# Fitting a nanobody to a thioredoxin-like fold

How does a binder grip a surface made of tyrosine rings, small hydrophobic side chains and glycine-rich loops? Rings offer broad faces for packing, while exposed backbone offers hydrogen bonds that demand precise geometry. A thioredoxin-like fold domain-containing protein from Sulfuriferula poses this problem.

Target sequence: MKLTALFLMGILAWTGLSPARAATPNVPYSTNLKADAELAKSRGVPIMIMFGAPHCPYCERLLNEFLLPMRRNPEYAKKVLMRRVEVGSTQSLIDFDGKRTTQGDFARLHRIGLSPTIVVFDYRGNTVADPLVGLGPVDYYGGYLDAAIDAGLSKVASSKLAQRLN

Starting nanobody: QVQLQESGGGLVQPGGSLRLSCAASGSIFILIYGGWYRQDPGKGRELVALIYNSGFTFYAGSVKGRFTISRDNAKNTVYLEMSSLKPEDTAVYYCNAQVALSPNSQREFWGQGTQVTVSS

This is the structural model for those sequences.
Amino acid sequence: MKLTALFLMGILAWTGLSPARAATPNVPYSTNLKADAELAKSRGVPIMIMFGAPHCPYCERLLNEFLLPMRRNPEYAKKVLMRRVEVGSTQSLIDFDGKRTTQGDFARLHRIGLSPTIVVFDYRGNTVADPLVGLGPVDYYGGYLDAAIDAGLSKVASSKLAQRLN
Amino acid sequence: QVQLQESGGGLVQPGGSLRLSCAASGSIFILIYGGWYRQDPGKGRELVALIYNSGFTFYAGSVKGRFTISRDNAKNTVYLEMSSLKPEDTAVYYCNAQVALSPNSQREFWGQGTQVTVSS
Repeated sequence: MKLTALFLMGILAWTGLSPARAATPNVPYSTNLKADAELAKSRGVPIMIMFGAPHCPYCERLLNEFLLPMRRNPEYAKKVLMRRVEVGSTQSLIDFDGKRTTQGDFARLHRIGLSPTIVVFDYRGNTVADPLVGLGPVDYYGGYLDAAIDAGLSKVASSKLAQRLN
Repeated sequence: QVQLQESGGGLVQPGGSLRLSCAASGSIFILIYGGWYRQDPGKGRELVALIYNSGFTFYAGSVKGRFTISRDNAKNTVYLEMSSLKPEDTAVYYCNAQVALSPNSQREFWGQGTQVTVSS
């Protein structure tokens, strides 16, 4: 009786009152870059990390205007694994080597001096392009992101080919 | 307090060359990108060239191969070398830059414009 009523109320709440299907899945924060790297390797894609901060309007614009639309596009799922890291955060993070650190210390290691900054890594944890520091003009920043993703794809493809030939 | 000062415009013959400069003055943490837009009479402002602090560049198709954008980070200056100039390149050229004032504060700035006229 109580479980049945709870299920009906839950179903109605979820099906009838949701104002937006655009409950857009956020770009997840990384908690384990070694696990992220294993996933990226299995998919043959680079890892794109957005380094951001709380209360950062340009970080919110980068997410809303570029990364979230790209994340919704299935063509980008074949091209890149997206993650966030928060500058200055004490939240736990396993790095590419499997060592325990924090999101803030990982950002400091990569000398992140401005939020937002995007860094593209291969699955070995090496950077594949210069950092994308700041946000560019809206109409032209997408091409900059694509160039960095494509460089990462080329690096990953070359690494897998070399590995098979050896 | 950041200001963009353009220089180098003027009148030039078809096939000629000009060098535009845009110097950013004031207290600057990082010059994120700099670039040039141009505006024809009766048209909107269009991008000519853009350069990021990494050196990554964009060019409008109409200028690719004839114009070169560069930056001098020590001087916070962006340059546009224009060669093989055509009458269609006649426009007011505006410097545009995004400047970080601090690690969490970024702003876009525009110059006042410099006239480039390509005419015999």

Numbering runs sequentially along each chain, not by an antibody scheme. All structures here are computed, as is every verdict on whether a change helps, harms or preserves binding. Each step modifies the incumbent, the best design so far.

## CDR3 and its neighbours

Step 1. What does P103->N do in the binder's CDR3 loop?

Result: It is predicted to diminish binding sharply. P103 makes a backbone-to-backbone hydrogen bond with the target's S115. With asparagine, the complex has no reliable model, so the cause cannot be traced.

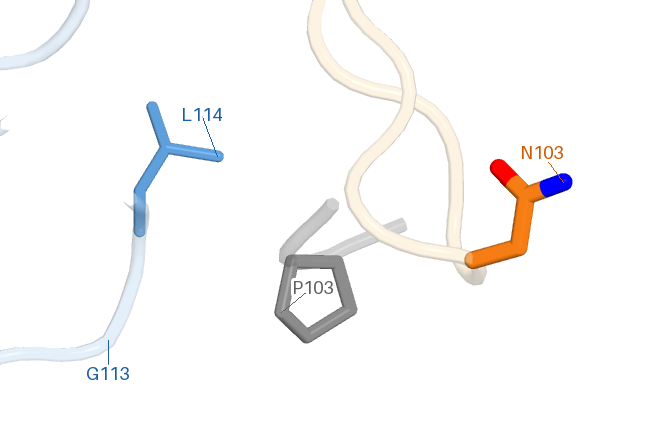
P103->N, laid onto the earlier design's pose near G113 and L114, with the old side chain gray, the new one orange and target residues blue. Dashes in these pictures mark polar contacts in a single prediction; only those that persist from model to model count as bonds in the text.

Step 2. What about P103->S?

Result: Serine is predicted to boost binding and joins the incumbent. The backbone bond to the target's S115 persists, so contacts do not explain the gain. Perhaps the site suits a compact residue, and serine lets the loop settle more freely than proline.

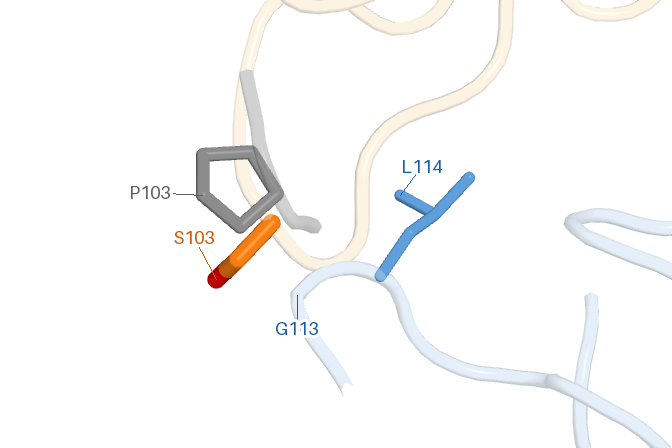
P103->S beside the target's G113 and L114.

Step 3. How does F29->Q + I32->L + Q98->W fare across CDR1 and CDR3?

Result: Predicted binding falls steeply. In the incumbent, F29 rests on the target's G113, I32 meets L114 and G134, and Q98 grazes the target's Y58. The variant cannot be placed with confidence, and no single change can be blamed.

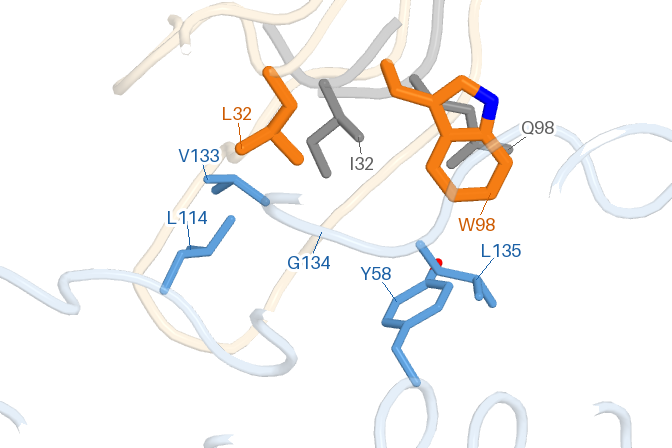
I32->L and Q98->W near the target's Y58, L114 and G134.

## CDR2, the target's helix and nearby loops

Step 4. What follows from Y52->F, which removes a hydroxyl from CDR2?

Result: Binding is predicted to hold steady, and the incumbent stays. The ring keeps the target's G136 and Y144 and trades L132 for P137, but hydrogen bonds to the V133 and G134 backbone disappear. New bonds may compensate, including binder S54 to target Y144, and binder Q98 and Q106 to target Y58.

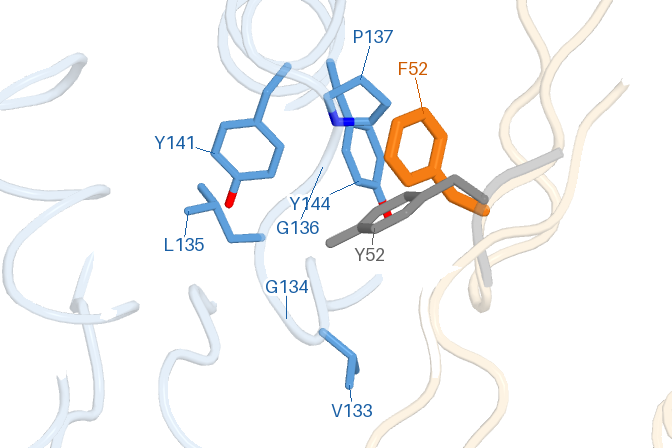
Y52->F among the target's V133, G134, G136, P137 and Y144.

Step 5. What happens with F29->S + Q98->W + S103->E?

Result: The trio is predicted to diminish binding greatly. It removes the ring lying on the target's G113, adds bulk near the target's Y58 and puts a charge beside S115. No dependable pose emerges. Like step 3, it replaces F29 and introduces W98, making both suspects without isolating either.

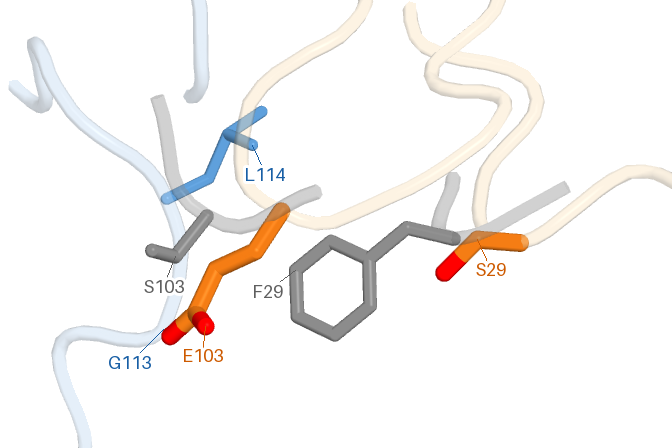
S103->E and F29->S near the target's G113 and L114.

Step 6. How does CDR2 respond to F56->L?

Result: A large drop in binding is predicted. F56 spans the target's L132, Y144 and A147, whereas leucine reaches only Y144. Binder L50 also loses the target's Y140, and binder N53 its bond to the V133 backbone. Covering this helix seems to take a broad, flat side chain.

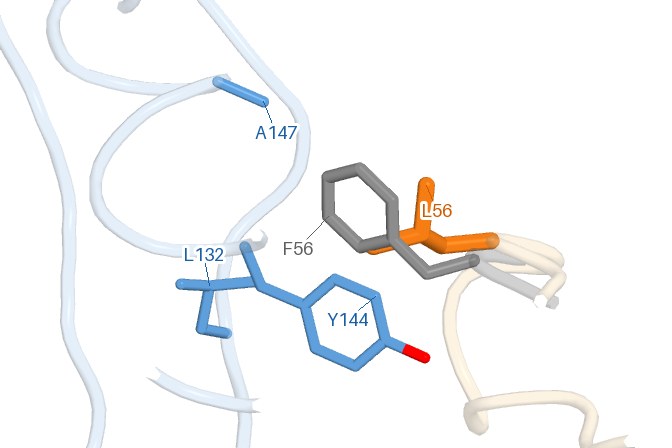
F56->L against the target's L132, Y144 and A147.

Step 7. And F58->V, two positions along?

Result: This change is predicted to boost binding, so V58 is carried forward. Both side chains lie against the target's Y140, leaving the gain unexplained by contacts. Valine, which favors β-strands, may supply enough hydrophobic surface with less crowding.

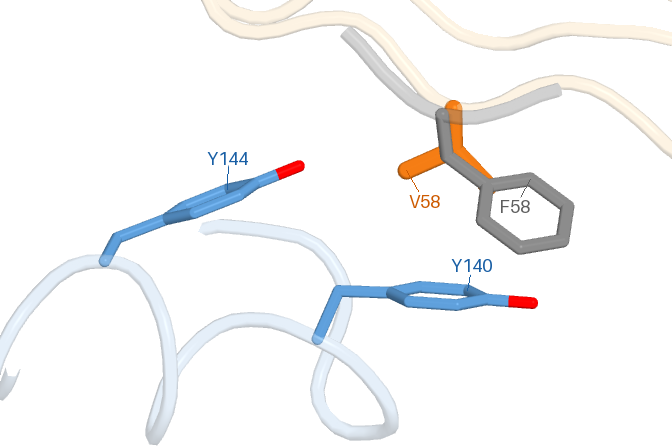
F58->V beside the target's Y140 and Y144.

Step 8. What comes of Y33->N + Y52->H + S102->E, one change in each CDR?

Result: Together they are predicted to diminish binding severely. Both tyrosines cover the target's G136, and neither replacement does. N33 keeps P137 and hydrogen-bonds to Y144, while H52 retains the V133 backbone bond but loses the one to G134. E102, like serine, only brushes L114. Reduced ring coverage may matter, though the effects cannot be separated.

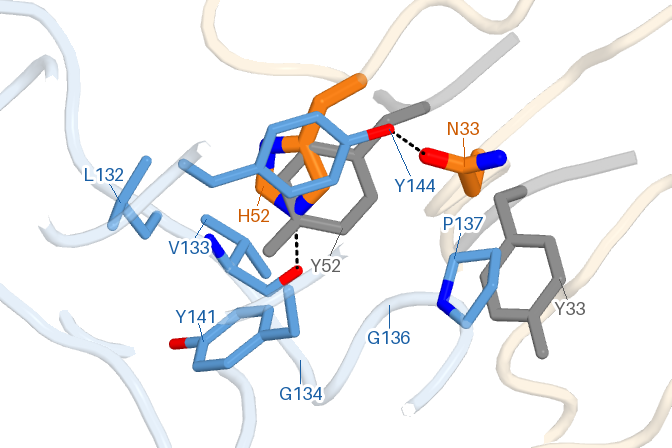
Y52->H and Y33->N around the target's V133, G136, P137 and Y144.

Step 9. How does I30->L + Y52->F + Q98->N compare, again spanning all three CDRs?

Result: The combination is predicted to boost binding and becomes the incumbent. L30 settles on the target's V133, which isoleucine only skims. F52 gives up its backbone bonds and sits against P137 and Y144, while N98 has no lasting target contact. Binder F56 gains the target's G143, and binder Q106 gains packing on G134 and a backbone bond to the target's Y58. Y52->F alone was neutral in an earlier background, and no one change can take the credit.

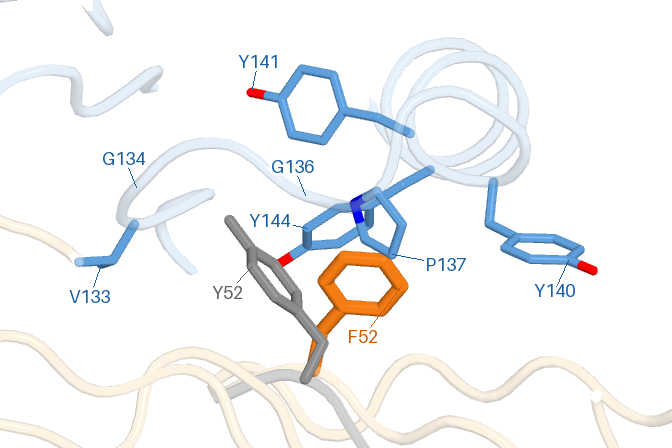
Y52->F near the target's G136, P137 and Y144.

Step 10. What does a positive charge do in F56->K?

Result: Lysine is predicted to diminish binding. It keeps the target's Y144 but loses G143 and A147, and binder L30 leaves V133. As with leucine, a side chain without a ring appears to cover too little of the helix.

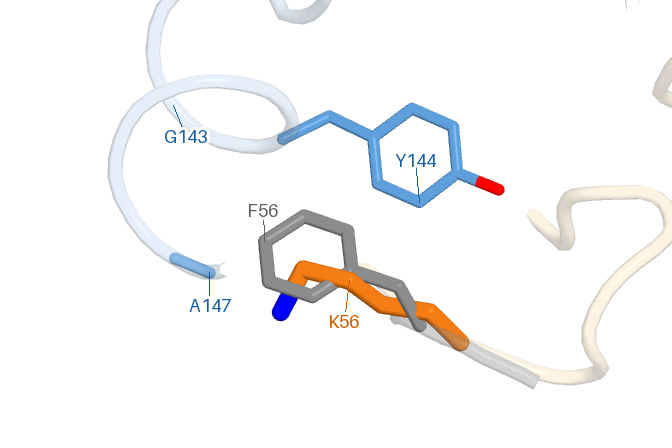
F56->K facing the target's G143, Y144 and A147.

## Around the three binding loops

Step 11. What is the effect of Q106->D in CDR3?

Result: Expected binding weakens drastically. Q106 lies against the target's Y58, G134 and L135, hydrogen-bonding to Y58 through its own backbone and also to the backbone of L135. Aspartate retains only the packing on Y58. It is shorter and its charged side chain cannot donate a hydrogen bond, which probably explains the loss.

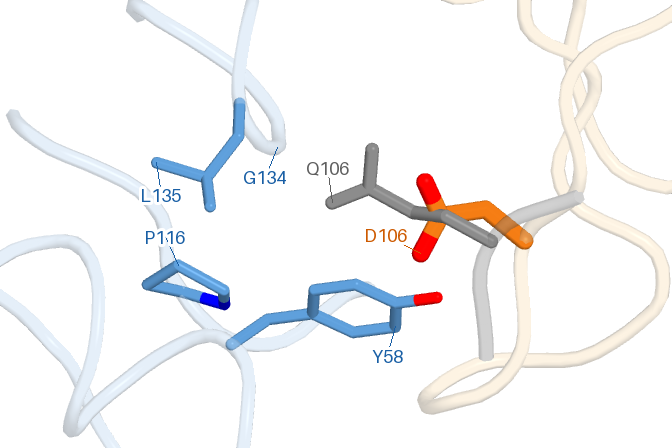
Q106->D among the target's Y58, P116, G134 and L135.

Step 12. What does an extra methyl group bring in CDR2, with S54->T?

Result: Predicted binding is essentially unchanged, so S54 remains. Threonine preserves the hydrogen bond to the target's Y144 and adds packing on D130 and Y144. Binder N53 also gains bonds to the target's P131, V133 and Y144. More contacts need not mean a better design.

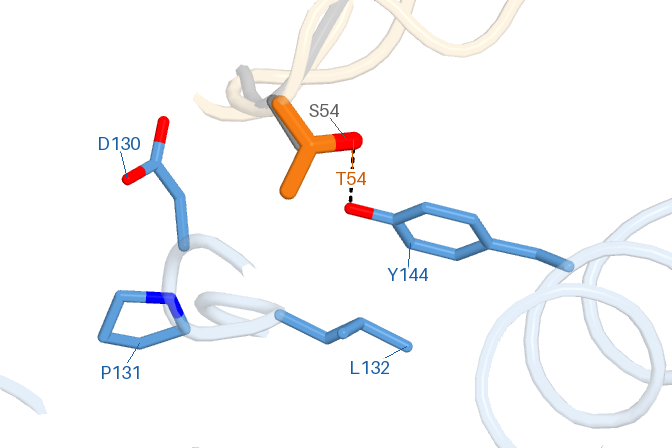
S54->T near the target's D130, P131 and Y144.

Step 13. How does F52->R play out?

Result: Arginine is predicted to leave binding about level and is not adopted. It keeps the target's Y144 and exchanges P137 packing for hydrogen bonds to the V133, G134 and G136 backbone. Meanwhile, binder L50 loses Y140 and binder S54 its bond to Y144. Polar gains and these losses may roughly cancel.

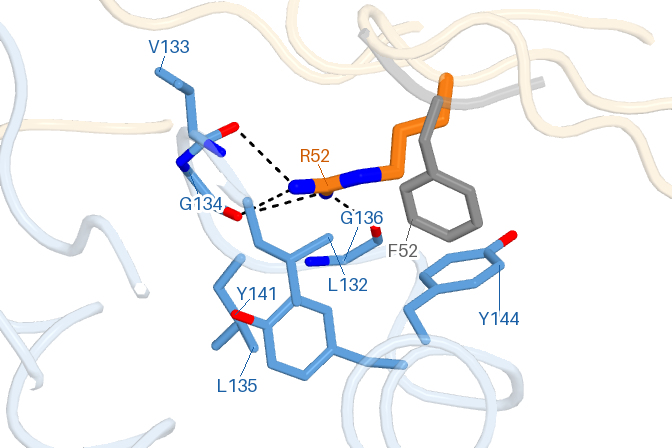
F52->R beside the target's V133, G134, G136 and Y144.

Step 14. What about V99->I in CDR3?

Result: No real shift in binding is predicted, and valine stays. Neither residue touches the target consistently, which fits the neutral outcome, although binder L50 loses contact with the target's P137.

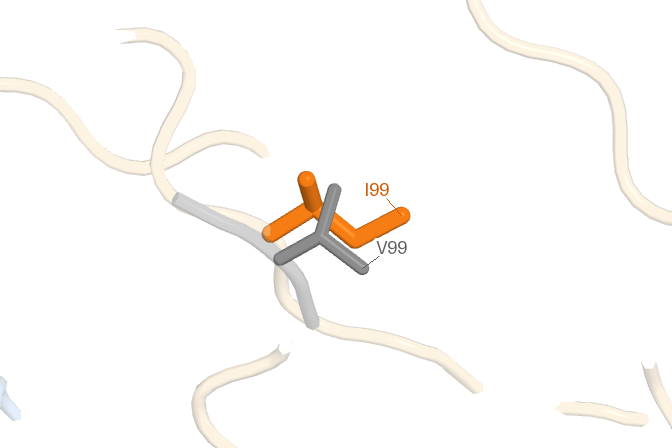
V99->I, with no target residue close enough to be drawn.

Step 15. What happens when Y33->F removes a hydroxyl from CDR1?

Result: The change is predicted to diminish binding. Either ring covers the target's G136 and P137, but with phenylalanine, binder I32 and Q106 both lose G134. The hydroxyl may help position its neighbours, though no direct target bond accounts for this.

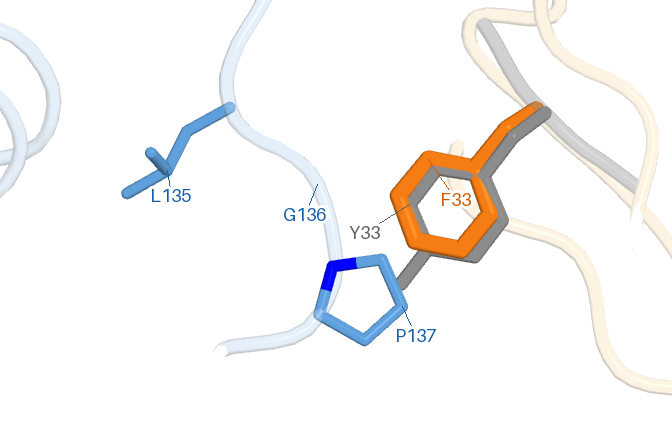
Y33->F near the target's L135, G136 and P137.

## The whole interface

The best design is the incumbent from step 9, carrying I30->L + Y52->F + F58->V + Q98->N + P103->S. Its interface is modelled with confidence, and it is predicted to bind far better than the start.

Final nanobody: QVQLQESGGGLVQPGGSLRLSCAASGSIFLLIYGGWYRQDPGKGRELVALIFNSGFTVYAGSVKGRFTISRDNAKNTVYLEMSSLKPEDTAVYYCNANVALSSNSQREFWGQGTQVTVSS

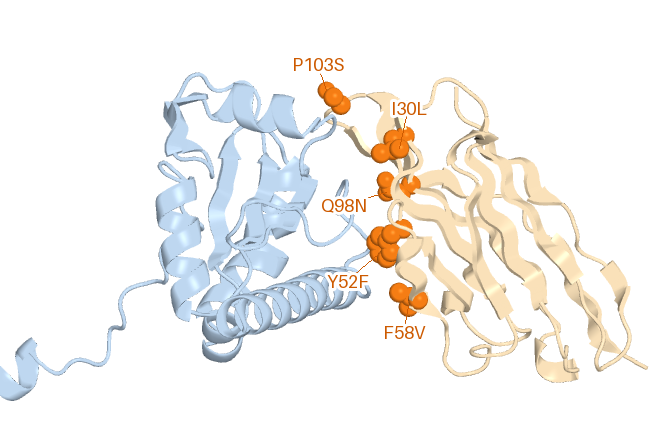
The final complex, with the target pale blue, the binder pale orange and side chains that differ from the start as orange spheres.

On the binder, the predictions favor a broad ring at position 56 over the target's G143, Y144 and A147, tyrosine at 33 over G136 and P137, and glutamine at 106 reaching the target's Y58 and L135. They prefer serine at 103 beside the target's S115, and valine over phenylalanine at 58 against Y140. Hydrophobic binder residues F29, L30 and I32 cover the target's loops, though none was tested alone.

There is latitude at binder position 52, where tyrosine, phenylalanine and arginine all meet the target's Y144, and at 54, where serine or threonine bonds to it. The predictions argue against leucine or lysine at 56, aspartate at 106, asparagine at 103 and phenylalanine at 33, and, less specifically, against replacing F29 while introducing W98.